Biochemist: The target is nitrogen regulatory protein PII from Desulfosporosinus. Its sequence: MKIIECIVRPSKVAAIQRSLSGYGVRGMTLTNVLGCGSQKGITEFYRGYSITNDFFIKTKIELLVADEVVHYLVEVINTIANTGEPGDGKVFISNIENAVRIRSFECGNMVI

Our starting binder is a nanobody, numbered sequentially rather than by an antibody scheme: EVQLVESGGGLVQAGGSLRLSCVASGITVRNSILAWYRQPPGNERDWVATILRDRTRYADSVKGRFTVSRDNAKNTLYLQMNSLEPEDTATYYCWDARNDIWGQGTLVTVSS

The predicted pose of the binder on its target:
Amino acid sequence: MKIIECIVRPSKVAAIQRSLSGYGVRGMTLTNVLGCGSQKGITEFYRGYSITNDFFIKTKIELLVADEVVHYLVEVINTIANTGEPGDGKVFISNIENAVRIRSFECGNMVI
Amino acid sequence: EVQLVESGGGLVQAGGSLRLSCVASGITVRNSILAWYRQPPGNERDWVATILRDRTRYADSVKGRFTVSRDNAKNTLYLQMNSLEPEDTATYYCWDARNDIWGQGTLVTVSS
């Protein structure tokens, strides 16, 4: 089983969630994050100093998924999140050893 | 401007067949993630099927009876529905995942 982590524009979250629901993804964790990369910052002025803020609000979506759906879900996420402009984000795929549902102590693929 | 227009709905007897069409403009169906959803009367909108390139996925309730296809020359998505059951009665919508755009829907009524 894998964790898919994607960092995307907040405006893309609703469409991603909807498309993942169609594939039996029952839950996701959302976290507001600050991202920095190719997207150019906003210059601000404070008391005569120039301050450049290169960080932008993004949303991190975390999914626990079965191995066999990873490739397809990544294609879906990339297609929805892609605008072609800097700041589209990234998708990370990690192997995990195990997962445990806290309520029931179910483990492994049972918690997907 | 992206637009999706469904057609082909109507009244059909149980066991019958019907083909729905979704004509797209402002996108190319060949390169899109497109899906069919349905909303039974008084219920939530449920996922039916999705197509991405040559890959298709179906909800368990329709697998083996429904087939998604497209005609790239007509920029049209199809849903072939066979062996229809009264439980298939719903308004059917096509959805473009990238732009989060829905069609207006087409009503399918399956009589006993």

Where does it sit?

Structural biologist: On two helical stretches of the target, around Lys12 to Ser19 and Glu68 to Ile80, and the adjoining loops. Every structure and outcome here is computed, with no experimental check.

Biochemist: The first round is Ile33Met/Arg55Tyr/Asp100Ser. Binder Ile33 touches target Val76 and Thr79, Arg55 lies against target Tyr72, and Asp100 meets target Ala15 and salt-bridges Arg18. Is predicted binding better, worse or the same?

Structural biologist: About the same, so the start remains our baseline. Met33 reaches target Ser19, Val76 and Ile80, and Tyr55 keeps Tyr72 and hydrogen-bonds to His71, but Ser100 has no lasting partner. Gains may offset the lost salt bridge.

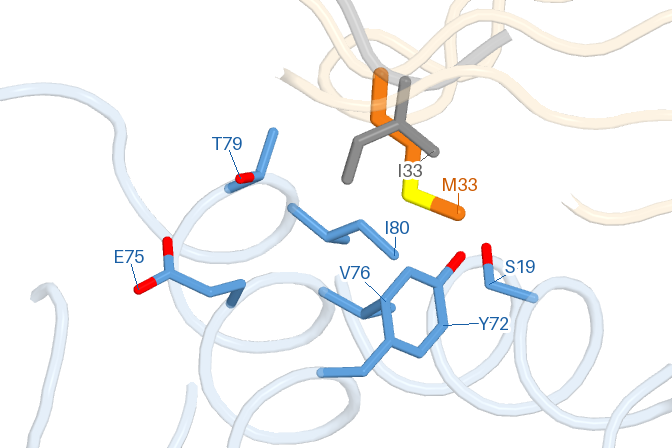
Ile33Met near target Ser19, Val76 and Ile80, with the old side chain gray, the new one orange and target residues blue. The close-ups each come from a single predicted structure, whose polar contacts are dashed; the text counts only contacts that most of the models share.

Biochemist: Next, Ile33Arg/Leu52Tyr/Arg57Leu. Besides Ile33, this swaps Leu52, against target Tyr72 and Glu75, and Arg57, against target Tyr23 and Tyr72. Is the modelled hold firmer?

Structural biologist: No, far less firm. The binder cannot be placed reliably, so contacts offer no explanation. A charge beside greasy target Val76 is one possible cost.

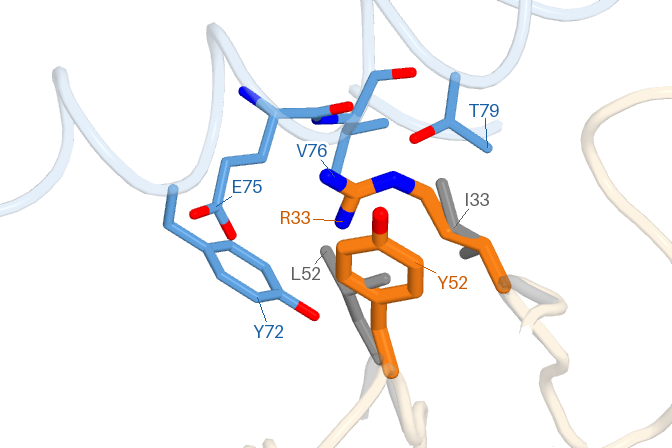
Ile33Arg/Leu52Tyr laid onto the earlier pose, near target Tyr72, Glu75, Val76 and Thr79.

Biochemist: In Leu52Phe/Asp54Glu/Arg98Lys, Leu52 changes along with Asp54, which has no regular partner, and Arg98, which hydrogen-bonds to target Asn82's backbone. How would you classify predicted binding?

Structural biologist: Increased, making this the baseline. Phe52 spans target Tyr72, Glu75, Val76 and Thr79, Lys98 bonds to the backbones of Thr79 and Asn82, and Glu54 stays free. The broad ring plausibly covers the helix better, though no swap is isolated.

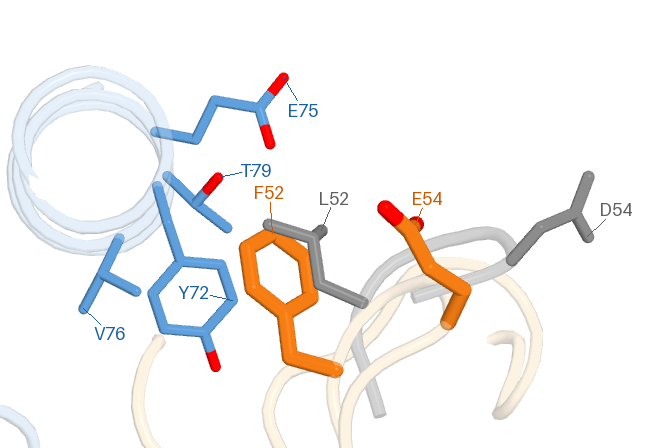
Leu52Phe/Asp54Glu with target Tyr72, Glu75, Val76 and Thr79.

Biochemist: Take Arg55Gly/Arg57Pro/Trp95Tyr. Arg55 rests on target Tyr72, Arg57 now touches Tyr23 and bonds to its backbone, and Trp95 covers target Ala15 and Arg18. Should it bind worse?

Structural biologist: Yes, it is predicted to be worse than the baseline. Gly55 only grazes target Tyr72, Pro57 touches Tyr23 and Tyr72, and Tyr95 keeps just Arg18. Binder Arg53 also loses its salt bridge to target Glu75. Smaller side chains may leave both helices less supported.

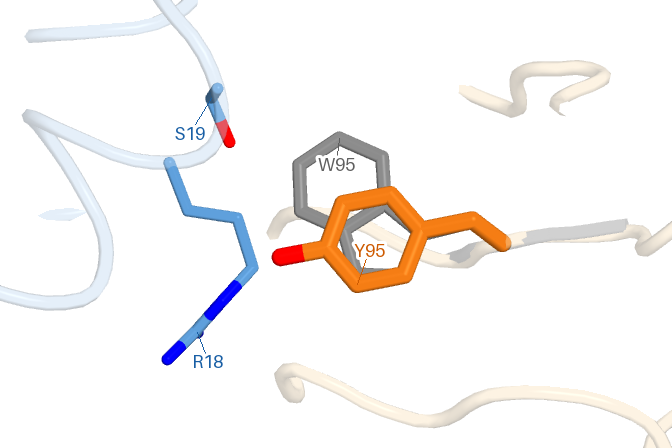
Trp95Tyr near target Arg18 and Ser19, with the old binder laid onto the new pose.

Biochemist: Now Ile33Phe/Arg57Val. In the baseline, Ile33 touches target Val76, Thr79 and Ile80, and Arg57 engages Tyr23. What is the expected consequence?

Structural biologist: Enhanced binding, and we carry both swaps forward. Phe33 sits between target Ser19 and Val76, while Val57 stays against Tyr23 without the hydrogen bond. Binder Lys98's backbone gains a bond to target Lys12, and framework Trp47 reaches target Ser21. A ring bridging the helices may seat the binder better, though Val57 could contribute.

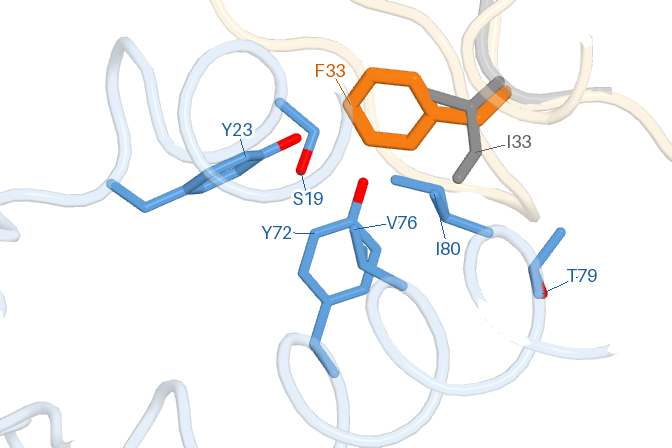
Ile33Phe among target Ser19, Tyr23, Val76 and Ile80.

Biochemist: Arg55Lys/Trp95Phe replaces the residue against target Tyr72 and the one now covering Ala15, Arg18 and Ser19. Would it hold on more firmly?

Structural biologist: No, much less firmly in the prediction, with no dependable placement to inspect. Both swaps look conservative, but phenylalanine is smaller than tryptophan, and lysine lacks arginine's flat end for lying against a ring.

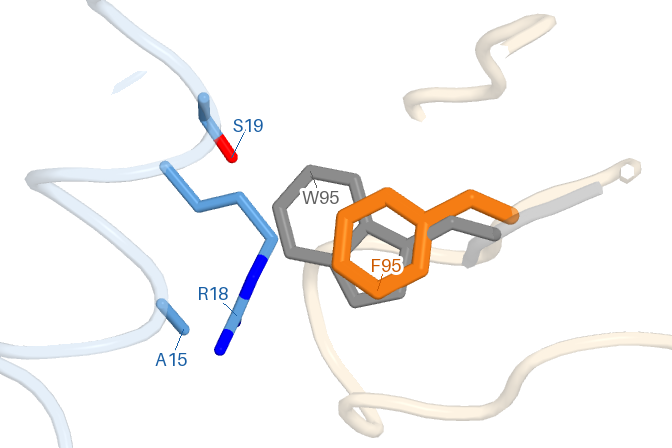
Trp95Phe beside target Ala15, Arg18 and Ser19.

Biochemist: And Phe33Tyr/Asp100Tyr? Phe33 touches target Ser19 and Val76, and Asp100 pairs with target Arg18. Better, worse or the same?

Structural biologist: Far worse, as computed, and the binder's position is uncertain. The added hydroxyl at 33 may fit poorly between the helices, while tyrosine at 100 trades a charge for bulk.

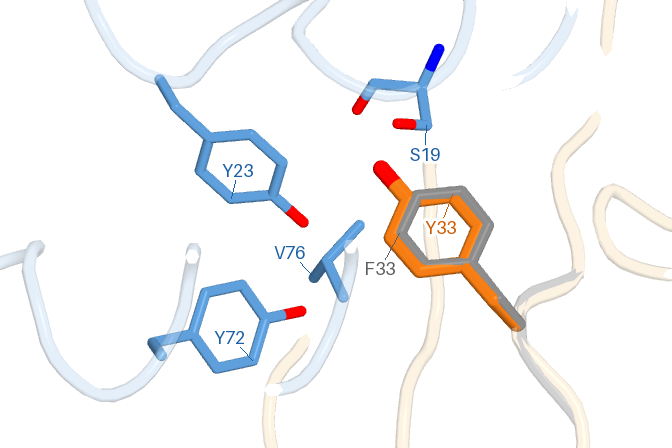
Phe33Tyr laid onto the earlier pose, near target Ser19, Tyr23, Tyr72 and Val76.

Biochemist: Phe52Tyr/Arg53Thr/Arg55Ile changes CDR2, where Phe52 spans target Tyr72 to Thr79, Arg53 pairs with Glu75 and Arg55 touches Tyr72. Does that leave the target more firmly bound?

Structural biologist: No, the predicted hold is far weaker. Tyr52 hydrogen-bonds to target Thr79 but leaves Tyr72, Ile55 still touches Tyr72, and Thr53 finds no steady partner. The bond to target Lys12 also goes. The new hydrogen bond probably cannot repay the lost salt bridge and ring contact.

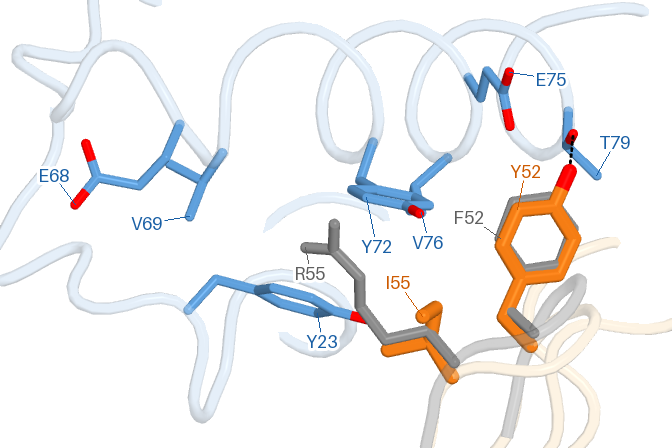
Phe52Tyr/Arg55Ile near target Tyr72, Glu75, Val76 and Thr79.

Biochemist: Trp95Val/Asp100Glu alters the cover over target Ala15, Arg18 and Ser19, and the salt bridge to Arg18. Is predicted binding increased, decreased or unchanged?

Structural biologist: Greatly decreased, with no trustworthy arrangement. Glutamate keeps the charge, so I suspect the gap left by valine, although the swaps cannot be separated.

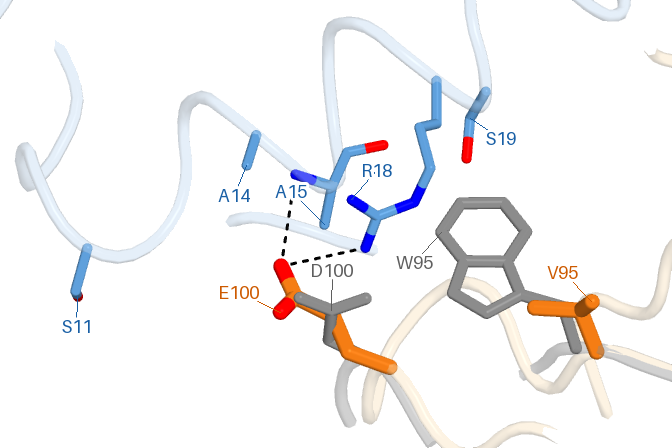
Trp95Val/Asp100Glu near target Ala15, Arg18 and Ser19.

Biochemist: Arg55Val/Trp95Thr revisits the contacts with target Tyr72 and the Ala15 to Ser19 stretch. Should this one bind worse?

Structural biologist: Yes, far worse by prediction, and again it cannot be positioned with confidence. Short, branched side chains probably cannot cover what arginine and tryptophan did.

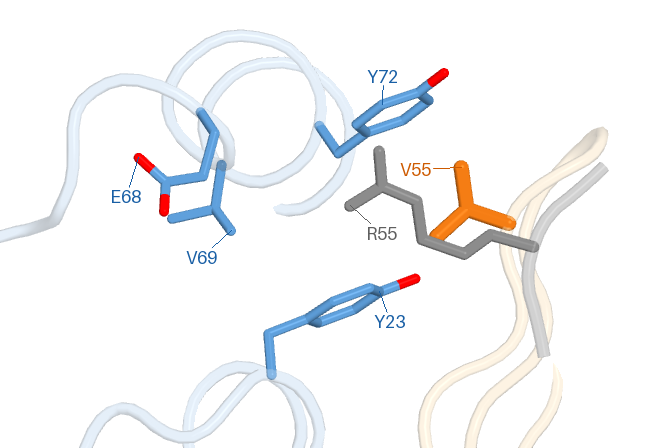
Arg55Val near target Tyr23, Glu68, Val69 and Tyr72.

Biochemist: Thr28Ser/Asn31Thr changes CDR1 residues with no lasting target contact. How would you summarise the effect?

Structural biologist: Predicted binding is essentially unaltered, and the baseline stays. Neither new residue engages the target, which likely explains it.

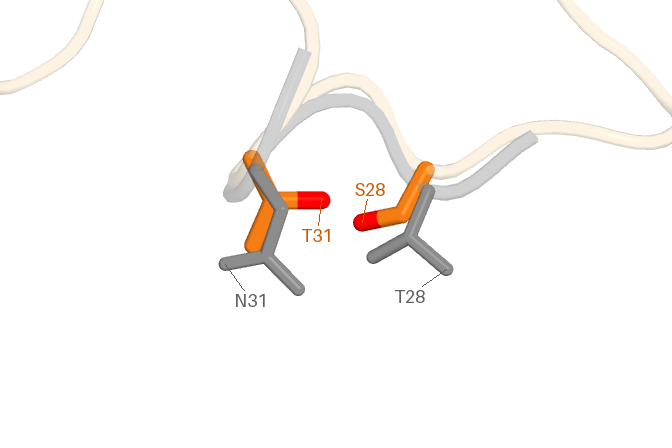
Thr28Ser/Asn31Thr, with no target residue close enough to draw.

Biochemist: With Phe33His/Arg55Pro, replacing the ring between target Ser19 and Val76 and the arginine on Tyr72, would the binder grip more firmly?

Structural biologist: No, less firmly in the model. His33 hydrogen-bonds to target Ser19 but gives up Val76. Pro55 hardly reaches target Tyr72, and binder Phe52 loses it, although Arg53 moves against it. Reduced nonpolar contact may outweigh the new bond.

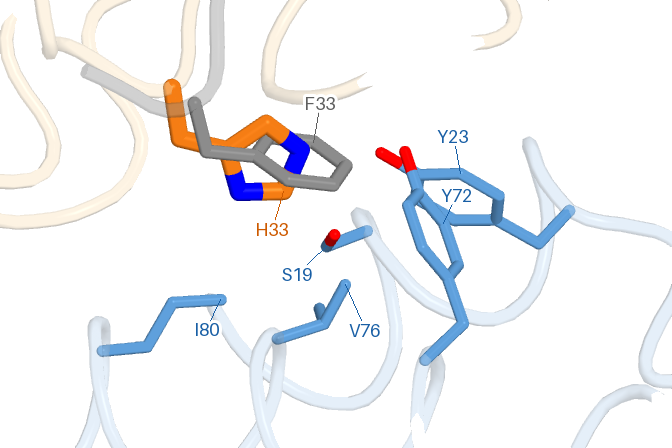
Phe33His near target Ser19, Tyr23, Val76 and Ile80.

Biochemist: Consider Arg55Lys/Lys98Arg/Asp100Pro. Arg55 touches target Tyr72, Lys98 bonds to Lys12 and Asn82, and Asp100 pairs with Arg18. How does it compare?

Structural biologist: It is predicted to be far worse, with no reliable geometry to show why. Proline removes the charge and might distort CDR3, but Lys55 is also a suspect.

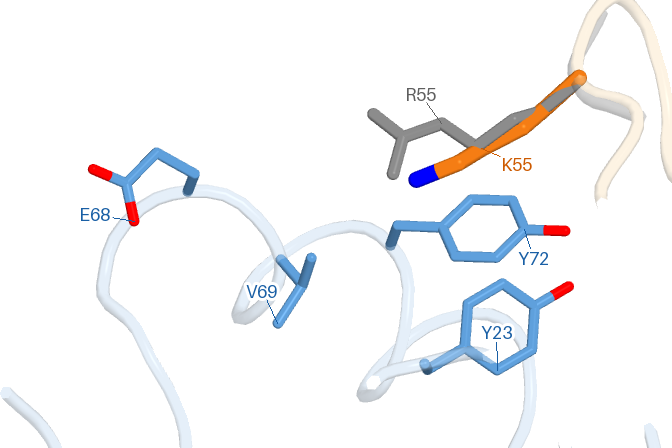
Arg55Lys laid onto the earlier pose, near target Tyr23, Glu68, Val69 and Tyr72.

Biochemist: In Arg53Ala/Trp95Val/Ala97Ile, the old residues meet target Glu75, the Ala15 to Ser19 stretch, and Ile80, respectively. Is the modelled hold any firmer?

Structural biologist: No, far looser, and the placement is unresolved. Losing both the salt bridge and the large ring could account for that, so we learn little about Ile97.

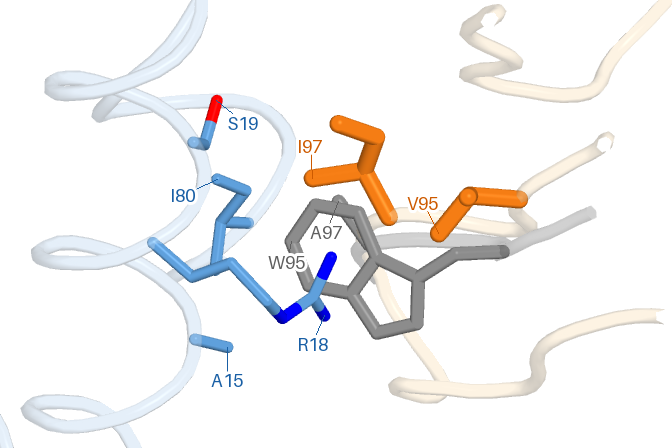
Trp95Val/Ala97Ile near target Ala15, Arg18, Ser19 and Ile80.

Biochemist: Phe52Arg/Arg55Gln replaces the ring across target Tyr72, Glu75, Val76 and Thr79, and the neighbouring Tyr72 contact. What happens to predicted binding?

Structural biologist: It is sharply decreased. Arg52 salt-bridges target Glu75 but abandons the rest of that patch. Gln55 keeps Tyr72, and the bond to target Lys12 disappears. An extra charge pair seems a poor substitute for broad nonpolar cover.

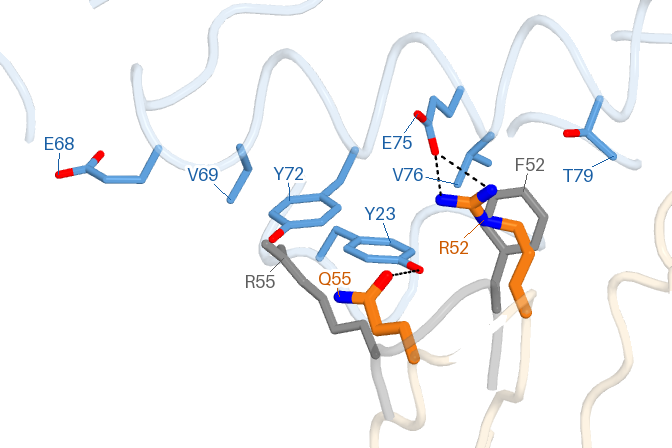
Phe52Arg/Arg55Gln near target Tyr72, Glu75, Val76 and Thr79.

Biochemist: Arg53Lys/Lys98Gln/Asp100Glu changes the partners of target Glu75, of Lys12 and Asn82, and of Arg18. Should it bind worse?

Structural biologist: Yes, the prediction falls below the baseline. Lys53 only brushes target Glu75. Gln98 keeps Lys12 but trades Asn82 for Thr79, while Glu100 retains the Arg18 salt bridge and adds Ala15. Losing the Glu75 pairing is a plausible cause.

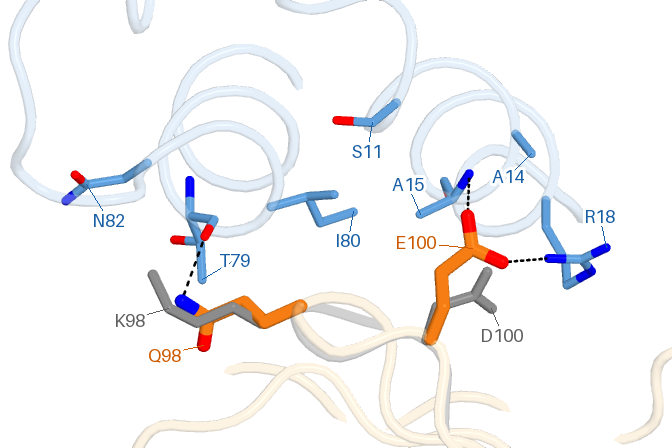
Lys98Gln/Asp100Glu near target Ala15, Arg18, Thr79 and Asn82.

Biochemist: Which design comes out best overall?

Structural biologist: The baseline from round five, carrying Ile33Phe/Leu52Phe/Asp54Glu/Arg57Val/Arg98Lys. It is predicted to bind far better than the start, with moderate confidence in the interface. Its sequence: EVQLVESGGGLVQAGGSLRLSCVASGITVRNSFLAWYRQPPGNERDWVATIFRERTVYADSVKGRFTVSRDNAKNTLYLQMNSLEPEDTATYYCWDAKNDIWGQGTLVTVSS

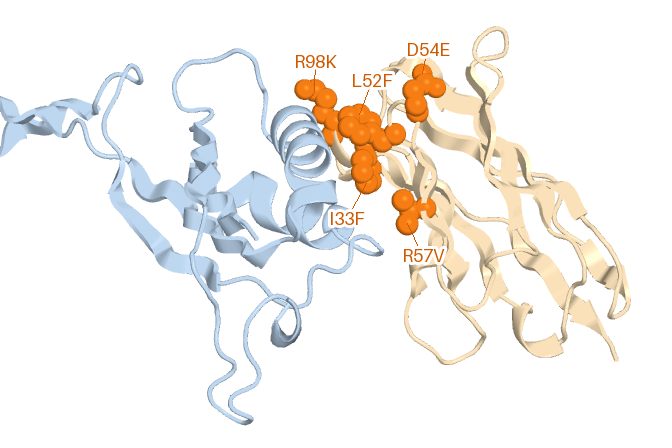
The final complex, target pale blue and binder pale orange, with side chains changed from the start as orange spheres.

Biochemist: So what does this target want from a binder?

Structural biologist: The predictions favor nonpolar rings at binder positions 33 and 52, with phenylalanine bridging target Ser19 and Val76 and covering Tyr72 to Thr79. They also favor Trp95 over target Ala15, Arg18 and Ser19, since every variant replacing it fares worse.

Around that core, they favor Arg53 opposite target Glu75, an acid at 100 opposite Arg18, a large, flat-ended side chain at 55 against Tyr72, and Lys98 reaching Asn82's backbone. Valine suffices at 57. The binder's unchanged Tyr37 and Trp102 support target Arg18, Trp47 meets Ser21 and Gly22, and Ala97 meets Ile80.

They argue against polar or charged groups at 33 and 52, even ones that add a bond, and against shrinking 53, 55 or 95. Because the swaps always come in groups, each preference remains an inference.